# Swap by swap: a minibinder against a ribonuclease P protein

The target is the ribonuclease P protein component from Lentisphaerota.

Target sequence: MGRDPVQFGKATLKKEEKLCLHSEFDYVRCSGREFPGRLMLMVVAESPNPSGGIPRFGVICSRRFSGKAVIRNRARRLIKESFRLIKNNIRPCNVLFITRKALLGKKLLDVQKEMMYLLAKANFWIKND

Starting minibinder: GEEAMEELKDEVQDFLFSIEYEVPPYIFAYFDEPKIIQMIDAGIGTKTVEEVIKELIEYVENIEFNFEGEEQKIAEEAKENALDELEVLLKEAQ

Co-folded model of the target and the binder:
Amino acid sequence: MGRDPVQFGKATLKKEEKLCLHSEFDYVRCSGREFPGRLMLMVVAESPNPSGGIPRFGVICSRRFSGKAVIRNRARRLIKESFRLIKNNIRPCNVLFITRKALLGKKLLDVQKEMMYLLAKANFWIKND
Amino acid sequence: GEEAMEELKDEVQDFLFSIEYEVPPYIFAYFDEPKIIQMIDAGIGTKTVEEVIKELIEYVENIEFNFEGEEQKIAEEAKENALDELEVLLKEAQ
Repeated sequence: MGRDPVQFGKATLKKEEKLCLHSEFDYVRCSGREFPGRLMLMVVAESPNPSGGIPRFGVICSRRFSGKAVIRNRARRLIKESFRLIKNNIRPCNVLFITRKALLGKKLLDVQKEMMYLLAKANFWIKND
Repeated sequence: GEEAMEELKDEVQDFLFSIEYEVPPYIFAYFDEPKIIQMIDAGIGTKTVEEVIKELIEYVENIEFNFEGEEQKIAEEAKENALDELEVLLKEAQ
């Protein structure tokens, strides 16, 4: 039996927590800082919202990851679920996750651990103390 | 319900953004993402998720590209990619 993912606070994913406009993706790609991991590339930028805001994310899982749609669909859902579980510990930002081949066959806990590590490395992780 | 249709919209937006990342913007424009989103929104309260997905499949199948050589191949592969993604969602809805 594998280890359960760590859940921080309320983890309900809201519509506003997703990047949904092309300009939002372009903003992160052009202005963000890259944090390469083994399972994913994270690109993160400060939130453009001057009133603060919430962490917002997008995911890219292309055919470079897998030619099989069912596999890409699973990978995107793993990224989405990982973000949902940890979002309350993330400073306001716009963040993009791009899947890498090593993510293939990995489980939710693996994805969550790396996501937390990358966010901490980028100084967007908020510790619960 | 409305929640299921919002989930479909979320999933479709996800794979469309992934396709957009792979191809030149002038190819991606043929998908007309705003139209796809409008088709999903129009189904809220009037159609099942399965019915909307079938309409999306028909829409994407009928996209006609006007490129040559490698660009036409890239466009056709992106179209096949989108159809494969929609088939995954269709099987889940059935």

All structures and effects described here come from computation, and none has been measured in an experiment.

## 1. E to R at position 22

The binder's E22, in helix 1, rests against the target's S62 and R63 and hydrogen-bonds to the R63 backbone. Swapping it for R is predicted to be strongly deleterious. The variant cannot be placed reliably on the target, possibly because the arginine is repelled by a loop that already holds R63 and R64.

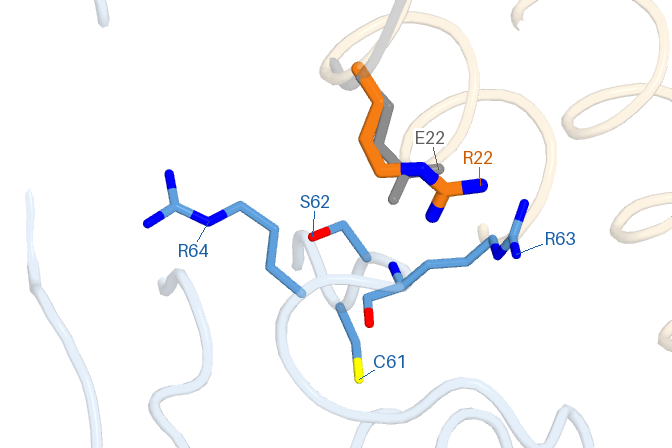
E to R at position 22, with the variant overlaid on the earlier design's pose near target C61, S62, R63 and R64 (old side chain gray, new one orange, target residues blue). Each close-up shows one of several predicted models, with close polar atoms joined by dashes; the text counts only contacts that most of the models share.

## 2. E to R at position 20

Nearby in helix 1, E20 touches and hydrogen-bonds to the target's H22. Arginine here is predicted to boost binding, and this design becomes the running best. R20 keeps the hold on H22 and adds a salt bridge to the target's D26. That acidic residue probably makes positive charge welcome at this spot.

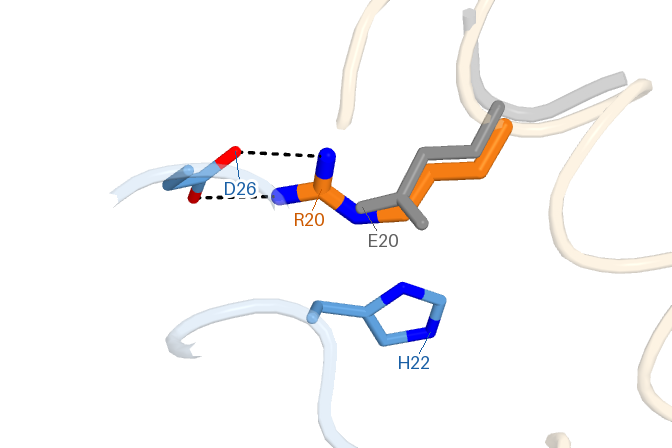
E to R at position 20, with target H22 and D26.

## 3. E to R at position 11

E11, also in helix 1, lies against the target's R77 and forms salt bridges with R77 and K80. The swap is predicted to diminish binding sharply, so E11 stays. No dependable binding pose emerges, which would fit an attraction to this basic patch turning into repulsion.

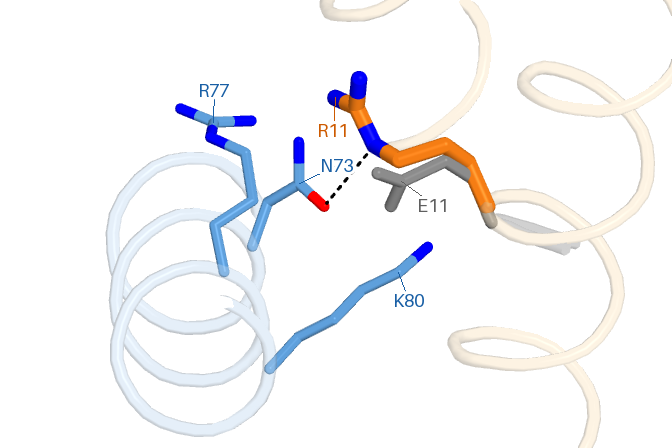
E to R at position 11, with target N73, R77 and K80.

## 4. F to I at position 17, E to V at position 85

F17 in helix 1 sits against the target's F25 and I60. E85 in helix 5 touches the target's A69 and pairs with R72 and R76. Together the swaps are predicted to be highly deleterious, and neither is kept.

I17 contacts H22 and F25 on the target, while V85 only grazes its neighbors and the binder's V88 loses the target's N73. The missing salt bridges are a likely cause, although this step cannot separate the swaps.

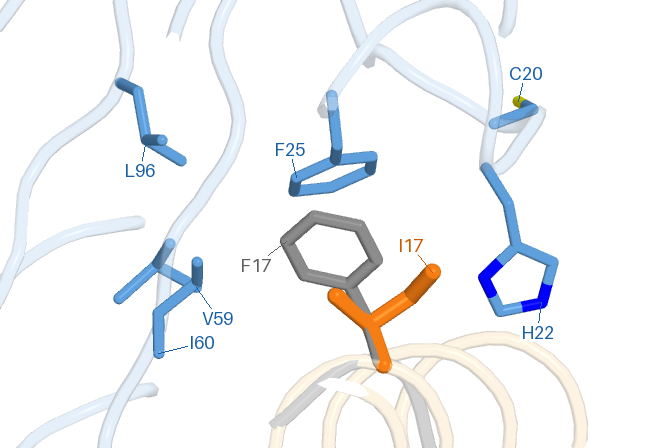
F to I at position 17, with target H22, F25, I60 and neighboring residues.

## 5. E to L at position 22, E to R at position 85

This step replaces both the glutamate at the target's S62 and R63 and the one bridging to its R72 and R76. A large loss of binding is predicted, and the running best stands. The pose is too uncertain to read contacts from. Both acids face basic surroundings, so either swap could be responsible.

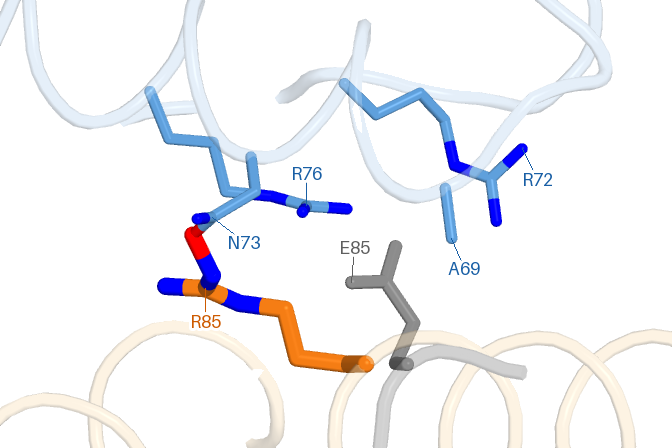
E to R at position 85, with target A69, R72, N73 and R76.

## 6. R to T at position 20, Y to N at position 21

R20 holds the target's H22 and D26, and its helix 1 neighbor Y21 lies on the target's R29 and I60. The pair is predicted to diminish binding greatly and is dropped. T20 still touches H22 but loses the hydrogen bond and salt bridge, and N21 hardly reaches R29 or I60. Both side chains may simply be too short.

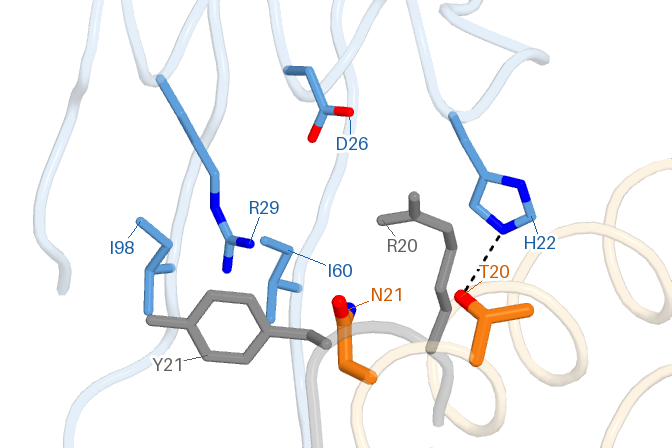
R to T at position 20 and Y to N at position 21, with target H22, D26, R29, I60 and I98.

## 7. Y to W at position 21, F to A at position 28

Y21 contacts the target's R29 and I60, while F28 in helix 2 leans on the target's H22. This combination is predicted to be deleterious, so both originals remain.

W21 actually covers more of the target, adding F25, L96 and I98, but A28 makes no lasting contact. Losing the F28 ring may outweigh the extra coverage, or tryptophan may fit less well than its contacts suggest.

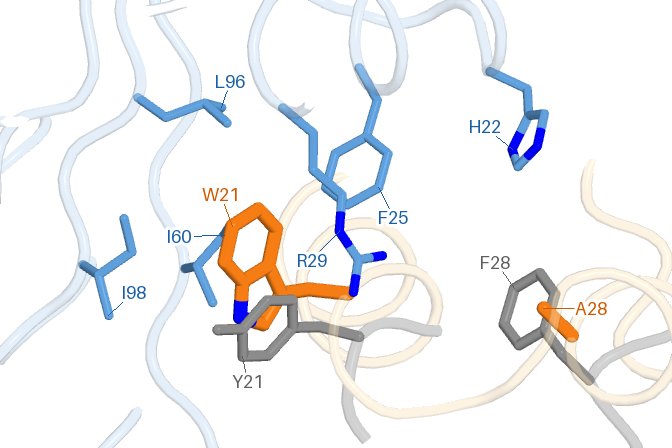
Y to W at position 21 and F to A at position 28, with target H22, F25, R29, I60, L96 and I98.

## 8. F to M at position 17, N to D at position 81

F17 touches the target's F25 and I60. N81 in helix 5 rests on the target's R63 and hydrogen-bonds to R72. The swaps are predicted to be beneficial, and both enter the running best.

M17 settles against H22 and F25, and D81 forms salt bridges with R63 and R72. Elsewhere, binder residues S18, Y21 and E22 gain contact with the target's C61, I98 and R64 respectively, though E22 gives up its bond to the R63 backbone. An acid between arginines is an appealing explanation, but methionine may contribute too.

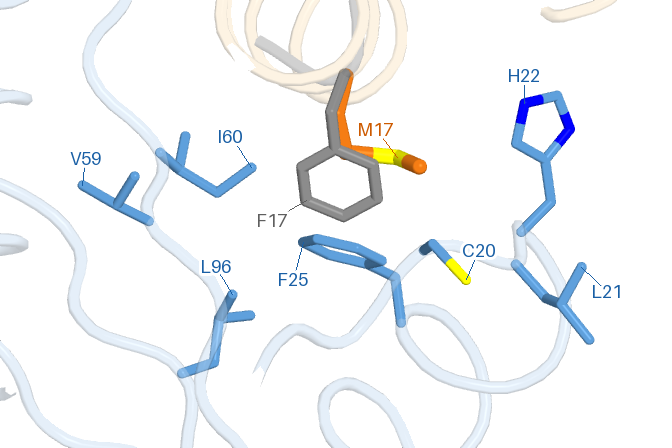
F to M at position 17, with target H22, F25, I60 and surrounding residues.

## 9. D to S at position 32, E to F at position 85

D32 lies in a binder loop with no persistent target contact, whereas E85 bridges to the target's R72 and R76. The result is predicted to be strongly deleterious and is not carried forward.

S32 also stays clear of the target. F85 touches the target's N73 but cannot replace the salt bridges, and the binder's R20 loses its pairing with D26. Position 85 is the likelier culprit, though an indirect effect of the loop swap is possible.

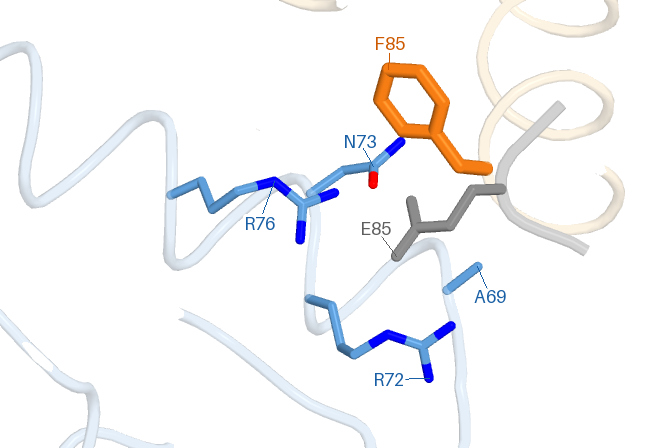
E to F at position 85, with target A69, R72, N73 and R76.

## 10. R to K at position 20

R20 touches and hydrogen-bonds to the target's H22 and pairs with D26. Lysine is predicted to diminish binding, so arginine stays. K20 still meets H22 but makes neither polar interaction. Charge alone seems insufficient: arginine's longer, forked end can probably span both partners where lysine cannot.

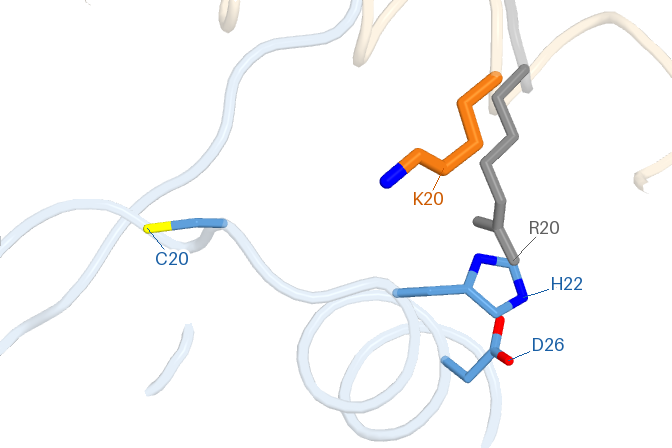
R to K at position 20, with target C20, H22 and D26.

## 11. D to K at position 81

D81 is salt-bridged to the target's R63 and R72. With lysine in its place, binding is predicted to fall steeply, and the running best is unchanged. K81 puts positive charge beside R63, and the binder's S18 and Y21 lose their contacts with C61 and I98. This single swap supports the idea that the site prefers an acid.

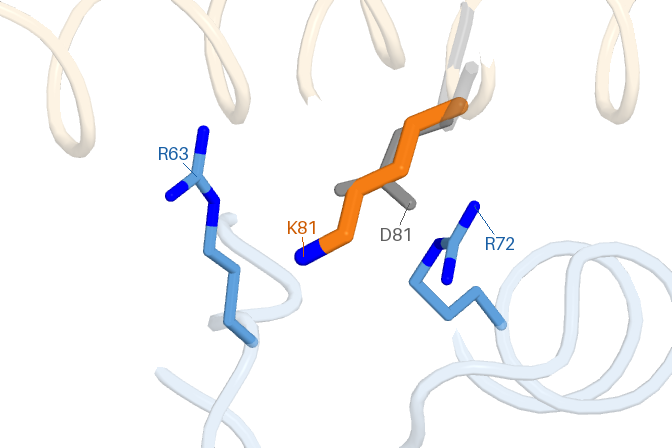
D to K at position 81, with target R63 and R72.

## 12. Y to F at position 21, E to Q at position 85

Y21 now lies against the target's R29, I60 and I98, with a backbone hydrogen bond to R29. E85 still pairs with the target's R72 and R76. Modest as these swaps are chemically, they are predicted to be highly deleterious, and both are discarded.

F21 keeps R29 and I60 but loses I98 and the hydrogen bond. Q85 hydrogen-bonds to R76 and the A69 backbone, yet forms no salt bridge. The tyrosine hydroxyl, the glutamate charge or both may matter.

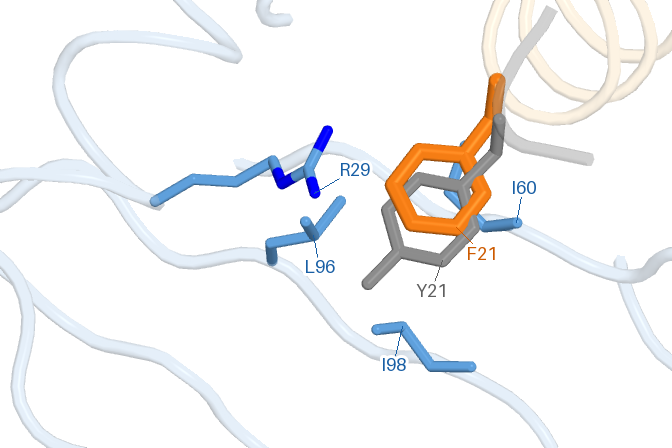
Y to F at position 21, with target R29, I60, L96 and I98.

## 13. M to F at position 17, P to S at position 25

M17 touches the target's H22 and F25, while the binder's P25 in helix 2 has no regular target partner. These swaps are predicted to diminish binding and are left behind.

F17 trades H22 for the target's G58, I60 and L96, and S25 stays off the interface. The binder's E77 and D81 also stop resting on R63. Methionine may suit the site better, but removing a proline could equally alter how the binder's helices sit.

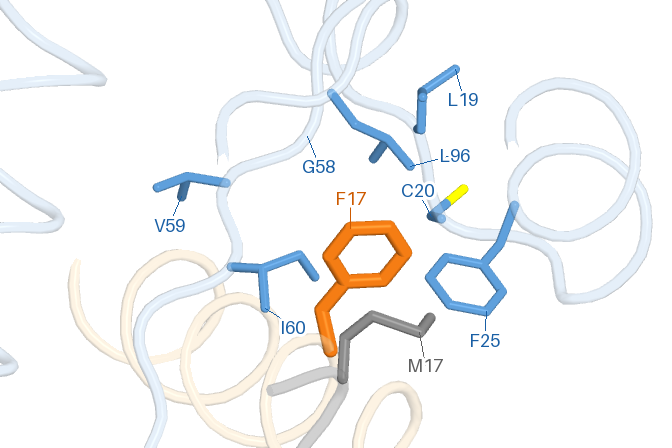
M to F at position 17, with target F25, G58, I60, L96 and nearby residues.

## 14. E to K at position 22

In the running best, E22 contacts and hydrogen-bonds to the target's S62 and forms a salt bridge with R64. The predicted effect of lysine is strongly deleterious, so E22 is retained. K22 still touches S62 but brings a like charge close to R64. As with arginine in step 1, repulsion from this loop is the likely problem.

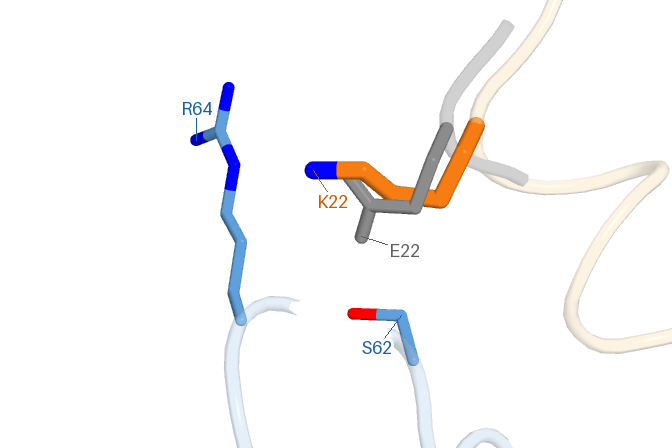
E to K at position 22, with target S62 and R64.

## 15. E to D at position 33, D to G at position 84

E33 in helix 3 hydrogen-bonds to the target's H22, and D84 in helix 5 just brushes the target's A69. The pair is predicted to boost binding and becomes the running best.

D33 keeps the bond to H22, and G84 remains marginal to the interface. The binder's D81 gains a backbone hydrogen bond to R72, while its D10 no longer presses against K18. These small shifts do not clearly explain the gain or assign it to either swap.

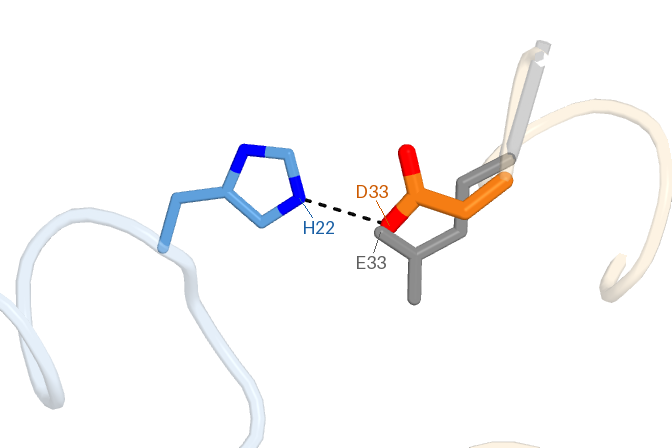
E to D at position 33, with target H22.

## 16. M to R at position 17

M17 lies against the target's H22 and F25. Arginine is predicted to be deleterious, and methionine stays. R17 touches the target's C20 and F25 and hydrogen-bonds to the backbone of L19 and C20. However, it sits near the target's positive K18, and the binder's R20 loses its bond to H22. Those costs appear to outweigh the new bonds.

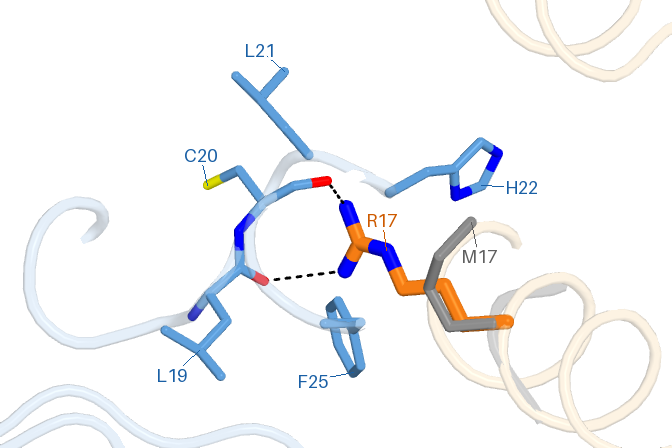
M to R at position 17, with target L19, C20, L21, H22 and F25.

## 17. D to Q at position 14

D14 in helix 1 forms salt bridges with the target's K18 and K80 and rests against K80. Glutamine is predicted to diminish binding and is not adopted. Q14 only skims the target's V59, R76 and K80, and the binder's E11 loses its own bridge to K80. Removing one charge seems to loosen the surrounding network.

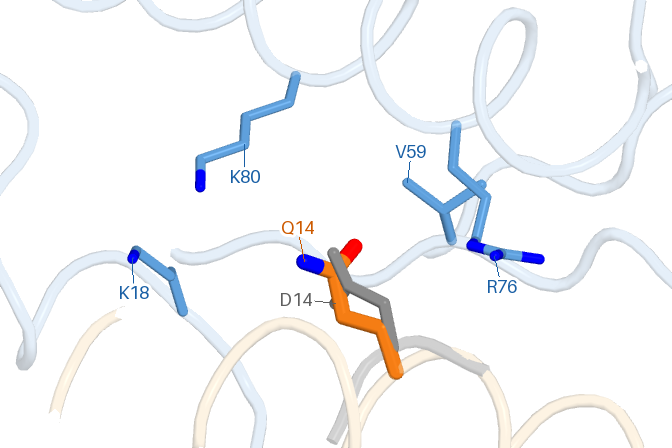
D to Q at position 14, with target K18, V59, R76 and K80.

## What the predictions favor against this target

The best design overall is the one from step 15, which is predicted to bind far better than the start and has a confidently modelled interface. It carries M17, R20, D33, D81 and G84 in place of the original residues.

Final sequence: GEEAMEELKDEVQDFLMSIRYEVPPYIFAYFDDPKIIQMIDAGIGTKTVEEVIKELIEYVENIEFNFEGEEQKIAEEAKEDALGELEVLLKEAQ

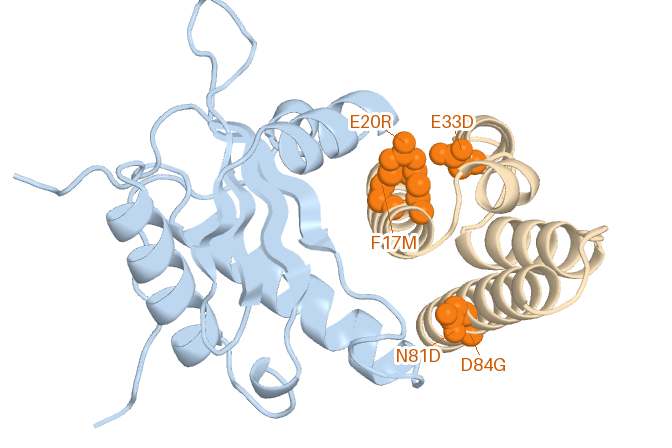
The final complex, with the target pale blue, the binder pale orange and side chains that differ from the start shown as orange spheres.

Above all, the predictions favor acids facing the target's basic residues. The binder's E11 and D14 serve the patch formed by K18, R77 and K80, E22 pairs with R64, D81 with R63 and R72, and E85 with R72 and R76. Every replacement of E85 fares much worse, though always alongside another swap. The binder's D10 and E92 add salt bridges, and its V88 sits on the target's A69, V70 and N73, but none of these is varied.

The exception is binder position 20, where arginine is favored over lysine or glutamate, apparently because it reaches both H22 and D26 on the target. Beside it, the best designs use an uncharged, flexible methionine at 17 against the target's H22 and F25, and tyrosine at 21 against R29, I60 and I98. The binder's F28 and D33 also engage H22. Support for these four choices comes mostly from paired swaps and is less certain.

The predictions argue against positive charge at binder positions 11, 17, 22 and 81, against neutralizing 14 and probably 85, and, more tentatively, against shrinking 20, 21 or 28.